# Mutational analysis of a minibinder against a type I restriction enzyme R domain protein

The target was a type I restriction enzyme R protein N-terminal domain-containing protein from Bacteroidota, possibly a single domain of it. Its site combined a largely hydrophobic surface of strands and neighboring helices with polar loops and an arginine-rich edge.

Target sequence: MIPLNLPSFDIKLQGTREHPRIFDILRRRYISLTPEEWVRQSFIHYLIHHLGYPSTLLANEISLKVGQKTLRADSVLFNQSLQPRMIIEYKAPTIEITQKVFDQISAYNLLLHADYLIVSNGMKHYCCKMDYIGKKYLFLDHIPRYEEL

Starting 93-residue minibinder: GFDLSDELSEEDKKVLKEVKKLLKKAGKAFEAGDEKEAMKLLSEAIKYVEKNGKEDNKAFEIVKIRIQLFMQAIKQYFKDPTEEDEDDKDKNQ

Here is the predicted structure of the unmutated complex.
Amino acid sequence: MIPLNLPSFDIKLQGTREHPRIFDILRRRYISLTPEEWVRQSFIHYLIHHLGYPSTLLANEISLKVGQKTLRADSVLFNQSLQPRMIIEYKAPTIEITQKVFDQISAYNLLLHADYLIVSNGMKHYCCKMDYIGKKYLFLDHIPRYEEL
Amino acid sequence: GFDLSDELSEEDKKVLKEVKKLLKKAGKAFEAGDEKEAMKLLSEAIKYVEKNGKEDNKAFEIVKIRIQLFMQAIKQYFKDPTEEDEDDKDKNQ
């Protein structure tokens, strides 16, 4: 697997070289291993084990129909009041993260009103805090620990 | 982030306060492993918004969407991991 800019974790791998699989600790099953999935699972382990995020408040691959639109989040963190606190999007390590990615995520976040948006390709990790009054988002200099939320 | 108070009357704030009480109870049920009670309380929260929230206030639509999103997360959390779904078939290749 491509080394990421994240700590090493004991991530369960299975399957063959042609059809590798990775364990999703939130959905509790093996799924196809892709470069993007490698980033997701590594980042989820980082949130839980280094940054103190409670696994019971995290969910992967959540979708919801709203009218004719489908809301989709690669990962969601909920707060203790069960409201979406943070939305996370992943890219394969070779995909450059641009301002356009954040513009797209913030636009779809208009329906969820999450407080934080994260985009990661496993090499670079960006987090912003939403400013709904100013209709903008403010980039942070780090991925916050859970207690900082 | 759940603060939409700029467009909320005092009556709307009371509705949201009651919703928050139901969500806290649902959270306790979820933490206790009681999927059925958690889903019941979340459904009650949606019905409460529908009964007591103003139709033309987008804040209450957002509230309902946020609750429905967590209901999807609860279904995933309690889903039997040996069960295959259509999303997994798309990702096995």

All structures, and every gain, loss or lack of change described here, were computed rather than measured. The binder engaged the site mainly through its third helix. Each design mutated the current lead, initially the starting binder, and was compared with it.

## Design 1: phenylalanine 70 to tryptophan

Tryptophan in this helix 3 position was strongly disfavored by the calculation. It packed against target Phe78 and Leu82, as phenylalanine had, but binder Arg66 lost its hydrogen bond to target Gln83. The larger ring may have fitted poorly enough to disturb its neighbors.

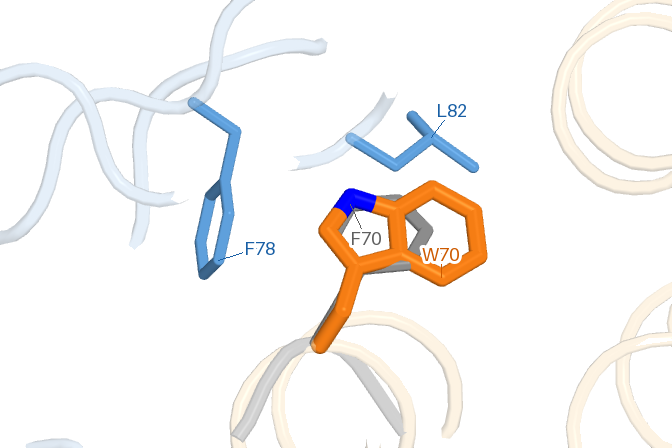
Phenylalanine 70 to tryptophan beside target Phe78 and Leu82, with the old side chain gray, the new one orange and target residues blue. Only one of the repeated predictions is pictured each time, with dashes for its possible hydrogen bonds; the discussion ignores those that don't recur across predictions.

## Design 2: leucine 4 to phenylalanine

The calculation was indifferent to this mutation in the N-terminal loop. Both side chains lay against target His113, which binder Phe2 now also reached. The extra aromatic contact brought no evident benefit, and leucine was retained.

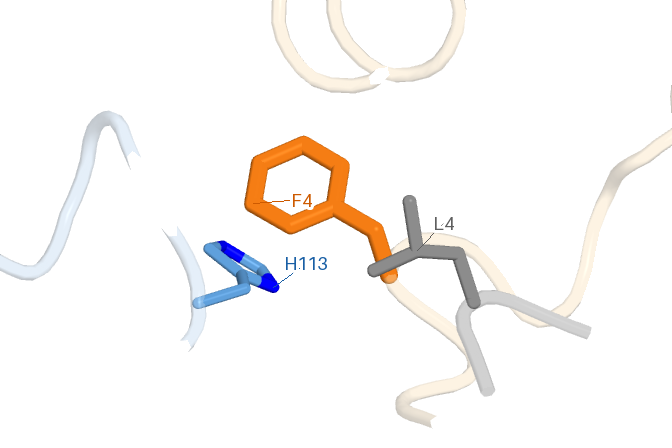
Leucine 4 to phenylalanine beside target His113.

## Design 3: alanine 38 to valine

With valine in this helix 2 position, the modelled interface improved. Alanine had made no consistent target contact, and valine only grazed target Leu82. Elsewhere, binder Phe2, Phe30 and Ala73 gained packing against target His113, Leu82 and Ile62, respectively. The benefit may therefore have been indirect, with the larger side chain adjusting how the helices sat. This design became the current lead.

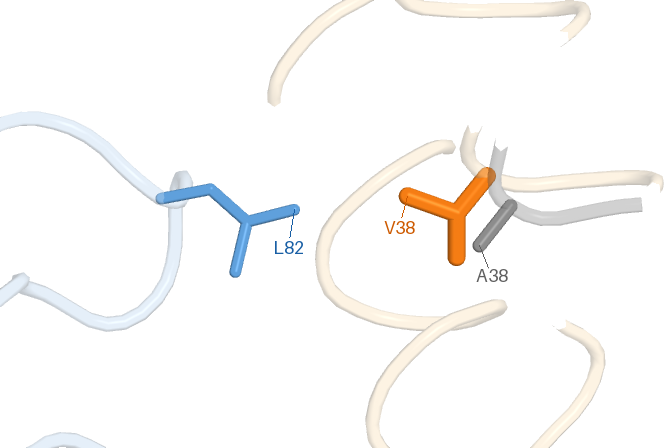
Alanine 38 to valine near target Leu82.

## Design 4: aspartate 3 to glutamate

This mutation was computed to be neutral and was not kept. The longer side chain preserved the charge and turned a glancing contact with target Ile133 into packing, apparently too peripheral to matter.

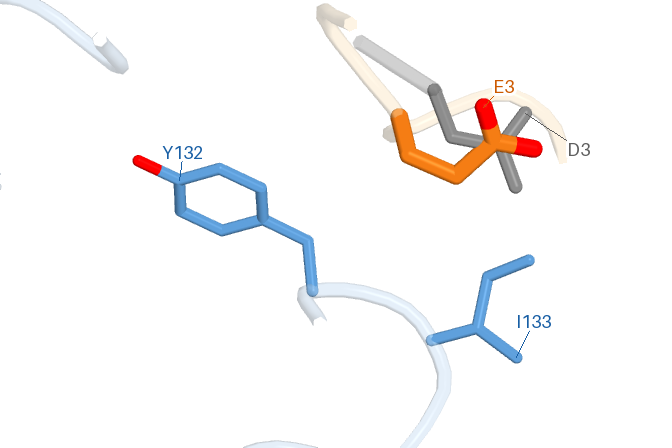
Aspartate 3 to glutamate near target Tyr132 and Ile133.

## Design 5: leucine 69 to isoleucine

Isoleucine here was expected to reduce affinity. Leu69, on helix 3, had nestled among target Ile62, Val76, Phe78, Pro84 and Leu112. Isoleucine exchanged Val76 for target Leu64, and the packing gained in design 3 disappeared. Since the two residues are similarly hydrophobic, the result suggested that this pocket discriminated by shape.

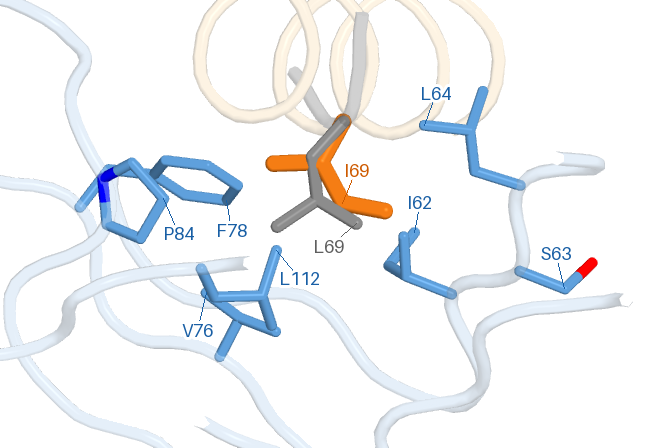
Leucine 69 to isoleucine among target Ile62, Leu64, Val76, Phe78, Pro84 and Leu112.

## Design 6: lysine 54 to asparagine

Asparagine left the modelled interface essentially unchanged. Neither residue at this loop position made a persistent target contact, and the current lead stood.

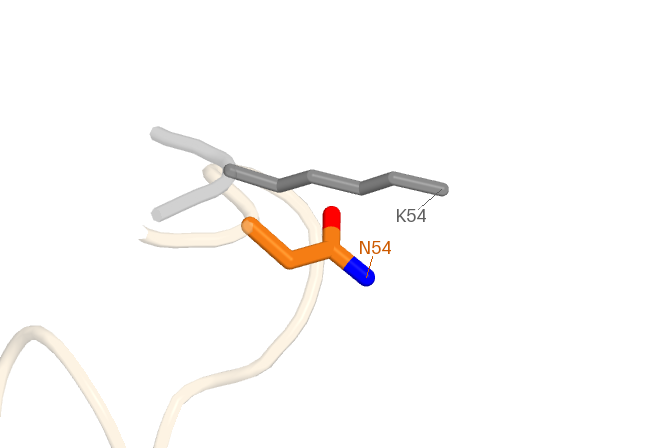
Lysine 54 to asparagine, with no target residue close enough to be drawn.

## Design 7: glutamate 31 to threonine, isoleucine 62 to tyrosine, glutamine 76 to leucine

Together these mutations were computed to be highly unfavorable, and no reliable binding pose emerged. Binder Glu31 had only brushed target Gln80, but binder Ile62 had packed against target Leu111 and His113. Binder Gln76 had hydrogen-bonded to the backbone of target Asn60, which a leucine side chain cannot do. Losing that bond or crowding position 62 could have contributed, although the effects were not separated.

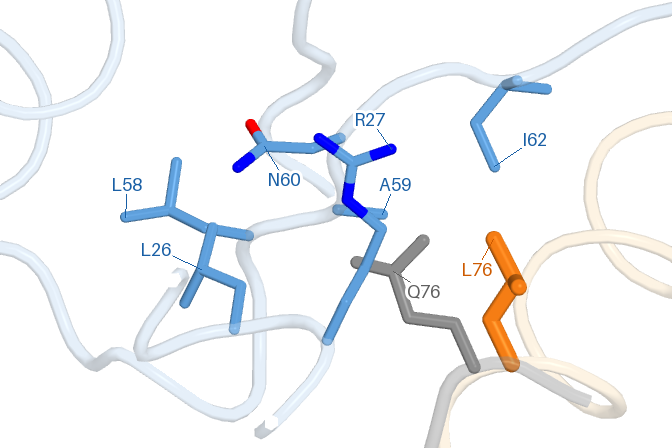
Glutamine 76 to leucine near target Arg27, Ala59, Asn60 and Ile62.

## Design 8: aspartate 3 to isoleucine, glutamate 61 to methionine, isoleucine 62 to lysine

The modelled interface deteriorated sharply with this combination. Binder position 3 lost its faint target contact, and position 61 remained marginal to target Leu111. Lys62 traded packing on target Leu111 and His113 for a hydrogen bond to the backbone of target Leu110. Binder Arg66 lost its bond to the His113 backbone, and binder Leu69 left target Val76. A new salt bridge from binder Asp85 to target Arg29 did not compensate. Introducing charge beside a hydrophobic patch was a plausible but unisolated cause.

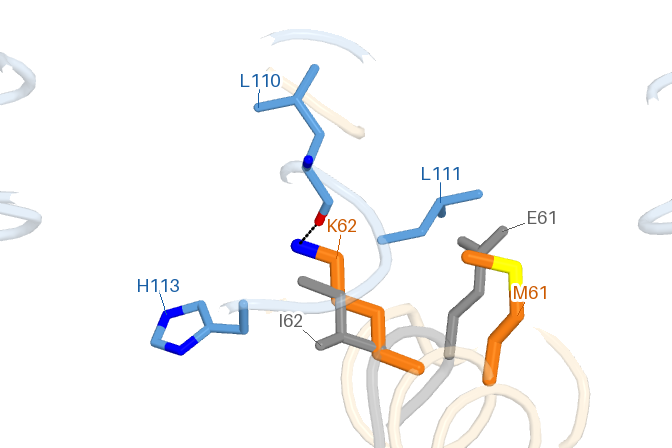
Isoleucine 62 to lysine and glutamate 61 to methionine near target Leu110, Leu111 and His113.

## Design 9: arginine 66 to leucine, leucine 69 to asparagine, glutamate 86 to glutamine

This set was expected to reduce affinity greatly, and the binder could not be placed with confidence. Binder Arg66 had hydrogen-bonded to target Gln83 and the backbones of target Leu112 and His113, a role unavailable to leucine. Asparagine put a polar group where Leu69 had filled the hydrophobic pocket. Binder Glu86 had no stable target contact, making the helix 3 mutations the likelier causes.

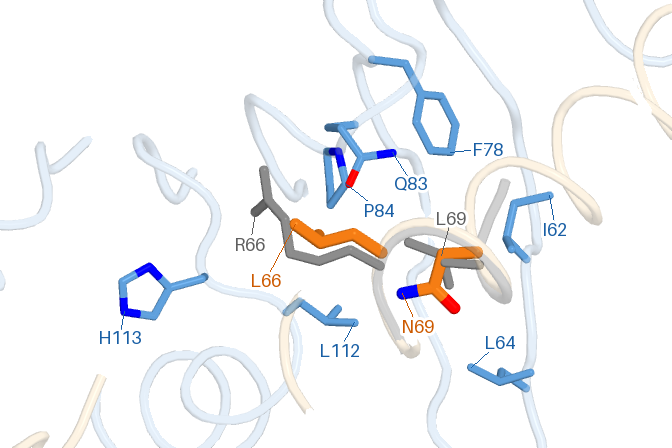
Arginine 66 to leucine and leucine 69 to asparagine, laid onto the earlier pose near target Phe78, Gln83, Pro84, Leu112 and His113.

## Design 10: lysine 24 to arginine

The calculation showed no preference between these basic residues. Each made only a passing contact with target Ser81 from helix 1, and lysine was kept.

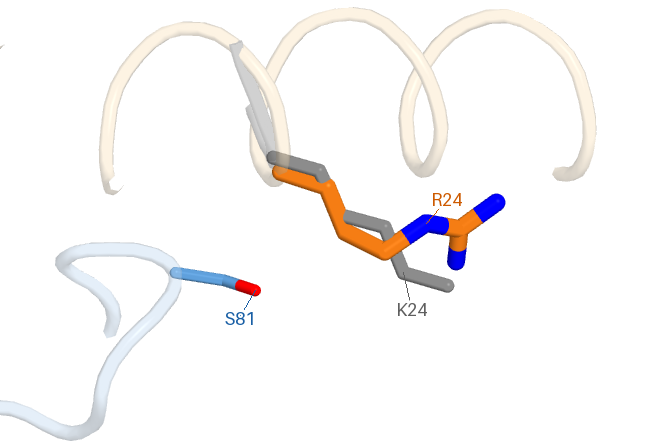
Lysine 24 to arginine near target Ser81.

## Design 11: lysine 79 to tyrosine

Tyrosine was expected to leave affinity about the same and was not adopted. Lysine, in the loop after helix 3, had lightly touched target Arg28. Tyrosine formed a hydrogen bond to that residue, but through its backbone, so the bond did not call for an aromatic ring.

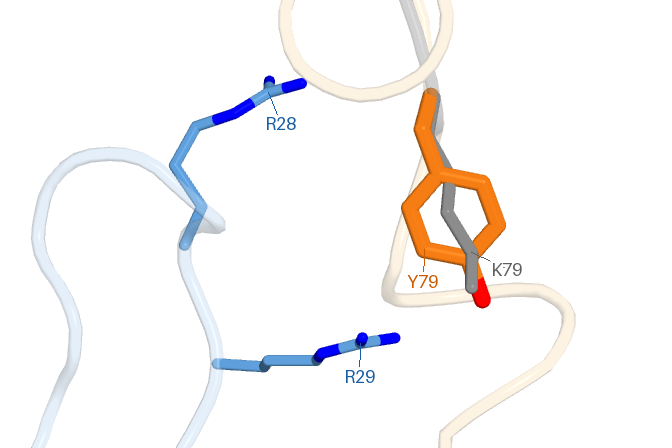
Lysine 79 to tyrosine near target Arg28 and Arg29.

## Design 12: leucine 23 to tyrosine, valine 38 to glutamate, glutamine 68 to proline

The calculation heavily disfavored this design and gave no dependable pose. In the current lead, binder Leu23 packed on target Gln83, Val38 lay near target Leu82, and Gln68 rested on target Leu64. Proline could have disrupted helix 3, while glutamate placed a charge in a probably nonpolar setting and tyrosine added bulk. Their individual costs remained unknown.

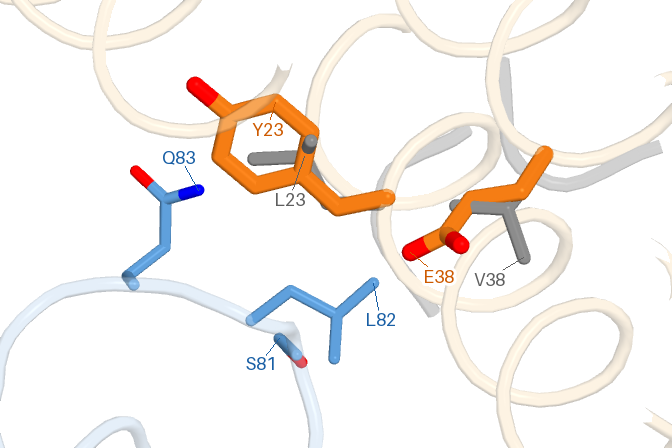
Leucine 23 to tyrosine and valine 38 to glutamate, laid onto the earlier pose near target Ser81, Leu82 and Gln83.

## Design 13: lysine 79 to methionine

Methionine was computed to be neutral, so lysine remained. Like tyrosine, it replaced a slight contact with a hydrogen bond from its backbone to target Arg28. Basic, aromatic and aliphatic side chains thus appeared interchangeable here.

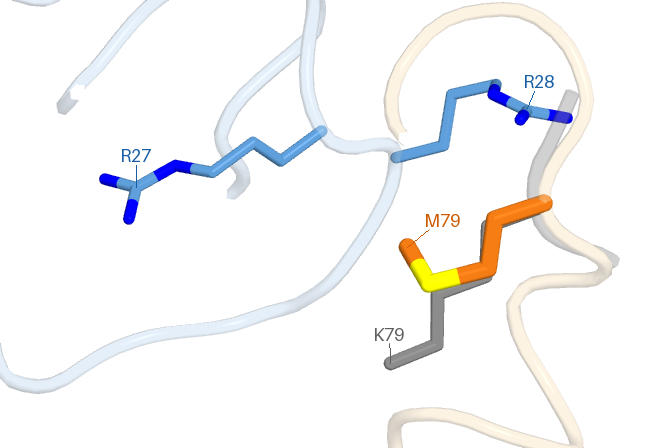
Lysine 79 to methionine near target Arg27 and Arg28.

## Design 14: leucine 23 to methionine

The modelled interface held steady with this helix 1 mutation, which was not carried forward. Packing moved from target Gln83 to the adjacent Leu82, apparently an even exchange.

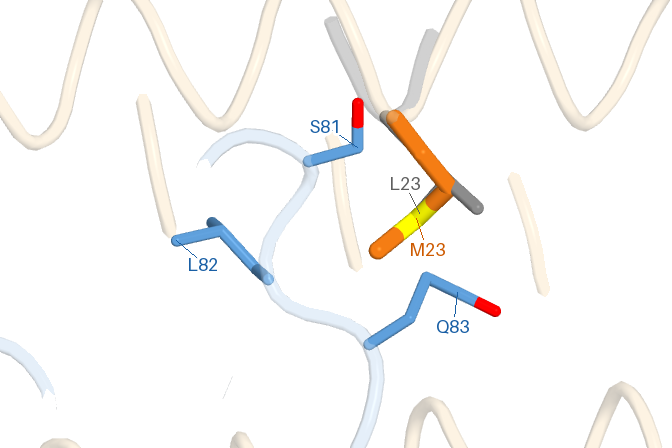
Leucine 23 to methionine beside target Ser81, Leu82 and Gln83.

## Design 15: phenylalanine 30 to methionine, glutamate 61 to aspartate, glutamine 68 to serine

These mutations were computed to be strongly unfavorable, and the binder shifted on the target. Met30 gave up phenylalanine's packing on target Leu82 and merely skimmed target Thr56. Asp61 lost a weak contact with target Leu111, whereas Ser68 still met target Leu64. Binder Leu23, Leu69 and Ala73 lost contact with target Gln83, Pro84 and Ile62, respectively, despite a new salt bridge between binder Glu84 and target Arg29. Loss of the ring, or the poorer helix-forming tendency of aspartate and serine, may have loosened the fit.

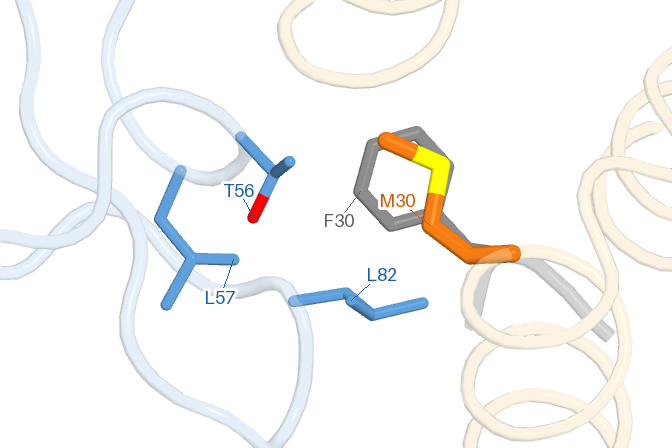
Phenylalanine 30 to methionine near target Thr56, Leu57 and Leu82.

## Design 16: alanine 26 to valine, valine 38 to phenylalanine, arginine 66 to phenylalanine

A large reduction in affinity was expected for this design, whose pose was uncertain. Binder positions 26 and 38 had both bordered target Leu82, and enlarging them may have crowded the helices. Phe66 could not reproduce arginine's hydrogen bonds to target Gln83, Leu112 and His113. As in design 9, the accompanying mutations prevented assigning the loss to position 66 alone.

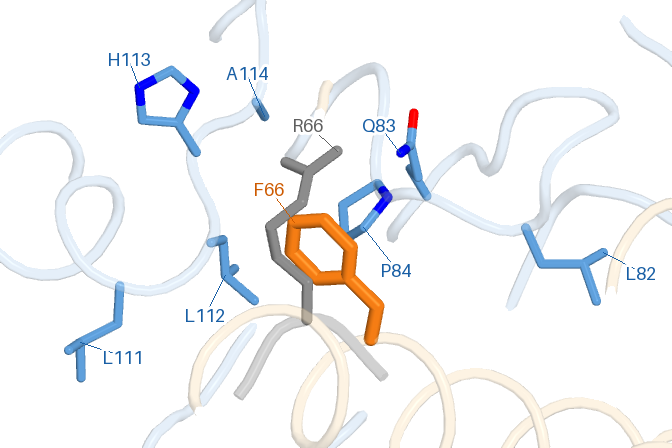
Arginine 66 to phenylalanine near target Gln83, Pro84, Leu112 and His113.

## Design 17: phenylalanine 70 to alanine, tyrosine 77 to lysine, aspartate 85 to threonine

This combination was favored by the calculation and became the current lead. Ala70 kept contact with target Leu82 but not Phe78. Lys77 gave up tyrosine's packing on target Leu58 while retaining its hydrogen bonds to target Arg28 and the Leu58 backbone, and it added bonds to the backbones of target Ser55 and Thr56. A flexible side chain ending in an ammonium group is well suited to clustered carbonyls. Position 85 had no steady contact before or after, but binder Asp88 gained a salt bridge to target Arg29. The new polar contacts and reduced bulk at position 70 may both have helped, though no mutation could be credited individually.

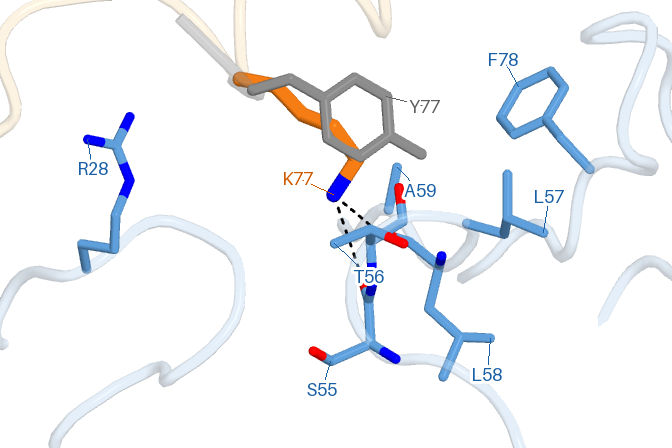
Tyrosine 77 to lysine near target Arg28, Ser55, Thr56 and Leu58.

## Design 18: alanine 73 to tryptophan

Tryptophan was expected neither to enhance nor to reduce affinity appreciably, and alanine was retained. The ring kept alanine's contacts with target Ile62 and Phe78 and extended to target Leu57, Ala59 and Leu82. However, binder Arg66 exchanged its hydrogen bond to target Gln83 for one to the Pro84 backbone, binder Leu69 moved from target Val76 to Leu64, and binder Phe30 left target Thr56. These rearrangements may have offset the added packing.

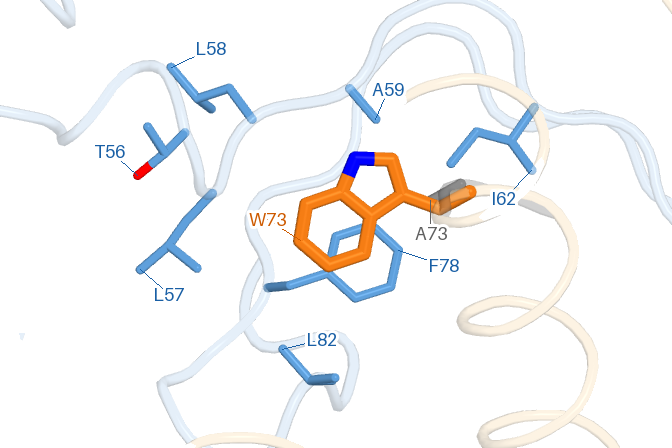
Alanine 73 to tryptophan among target Leu57, Ala59, Ile62, Phe78 and Leu82.

## The resulting binder and the target's preferences

Design 17 was the best overall. It combined alanine 38 to valine, phenylalanine 70 to alanine, tyrosine 77 to lysine and aspartate 85 to threonine. Its interface was modelled with confidence and was strongly favored over that of the starting binder.

Final sequence: GFDLSDELSEEDKKVLKEVKKLLKKAGKAFEAGDEKEVMKLLSEAIKYVEKNGKEDNKAFEIVKIRIQLAMQAIKQKFKDPTEETEDDKDKNQ

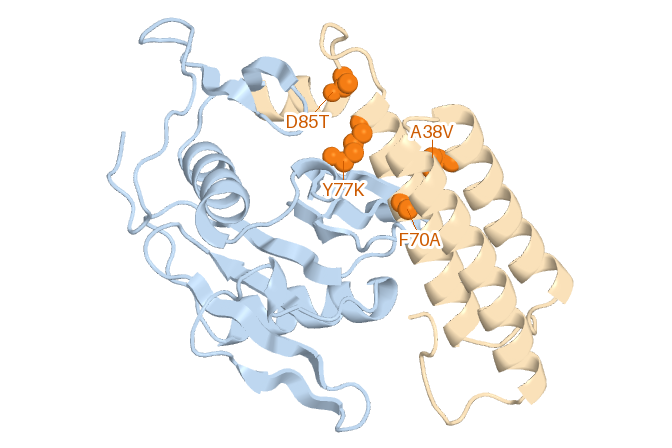
The final complex, with the target pale blue, the binder pale orange and side chains that differ from the start as orange spheres.

The predictions favored a helix presenting well-fitted nonpolar side chains between hydrogen-bonding anchors. At its center, binder position 69 preferred leucine to isoleucine in the pocket around target Phe78 and Leu112. Alanine sufficed at positions 70 and 73, with binder Ile62 against target His113 and binder Phe30 against target Leu82. Valine was preferred to alanine at position 38, probably as indirect support.

The favored anchors were hydrogen-bond donors able to reach the target backbone: binder Arg66 at target Leu112 and His113, Gln76 at target Asn60, and Lys77 at target Ser55, Thr56 and Leu58. None was tested alone. On helix 4, binder Asp88 and Lys91 paired with target Arg29 and Glu37, although Lys91 also lay near the like charge of target Arg40.

The predictions argued against tryptophan at position 70 and, less directly, against proline in helix 3, polar residues at 62 or 69, and nonpolar residues at 66 or 76. Single mutations at binder positions 3, 4, 23, 24, 54 and 79 made little computed difference, and extra contacts offered no advantage when existing ones were displaced.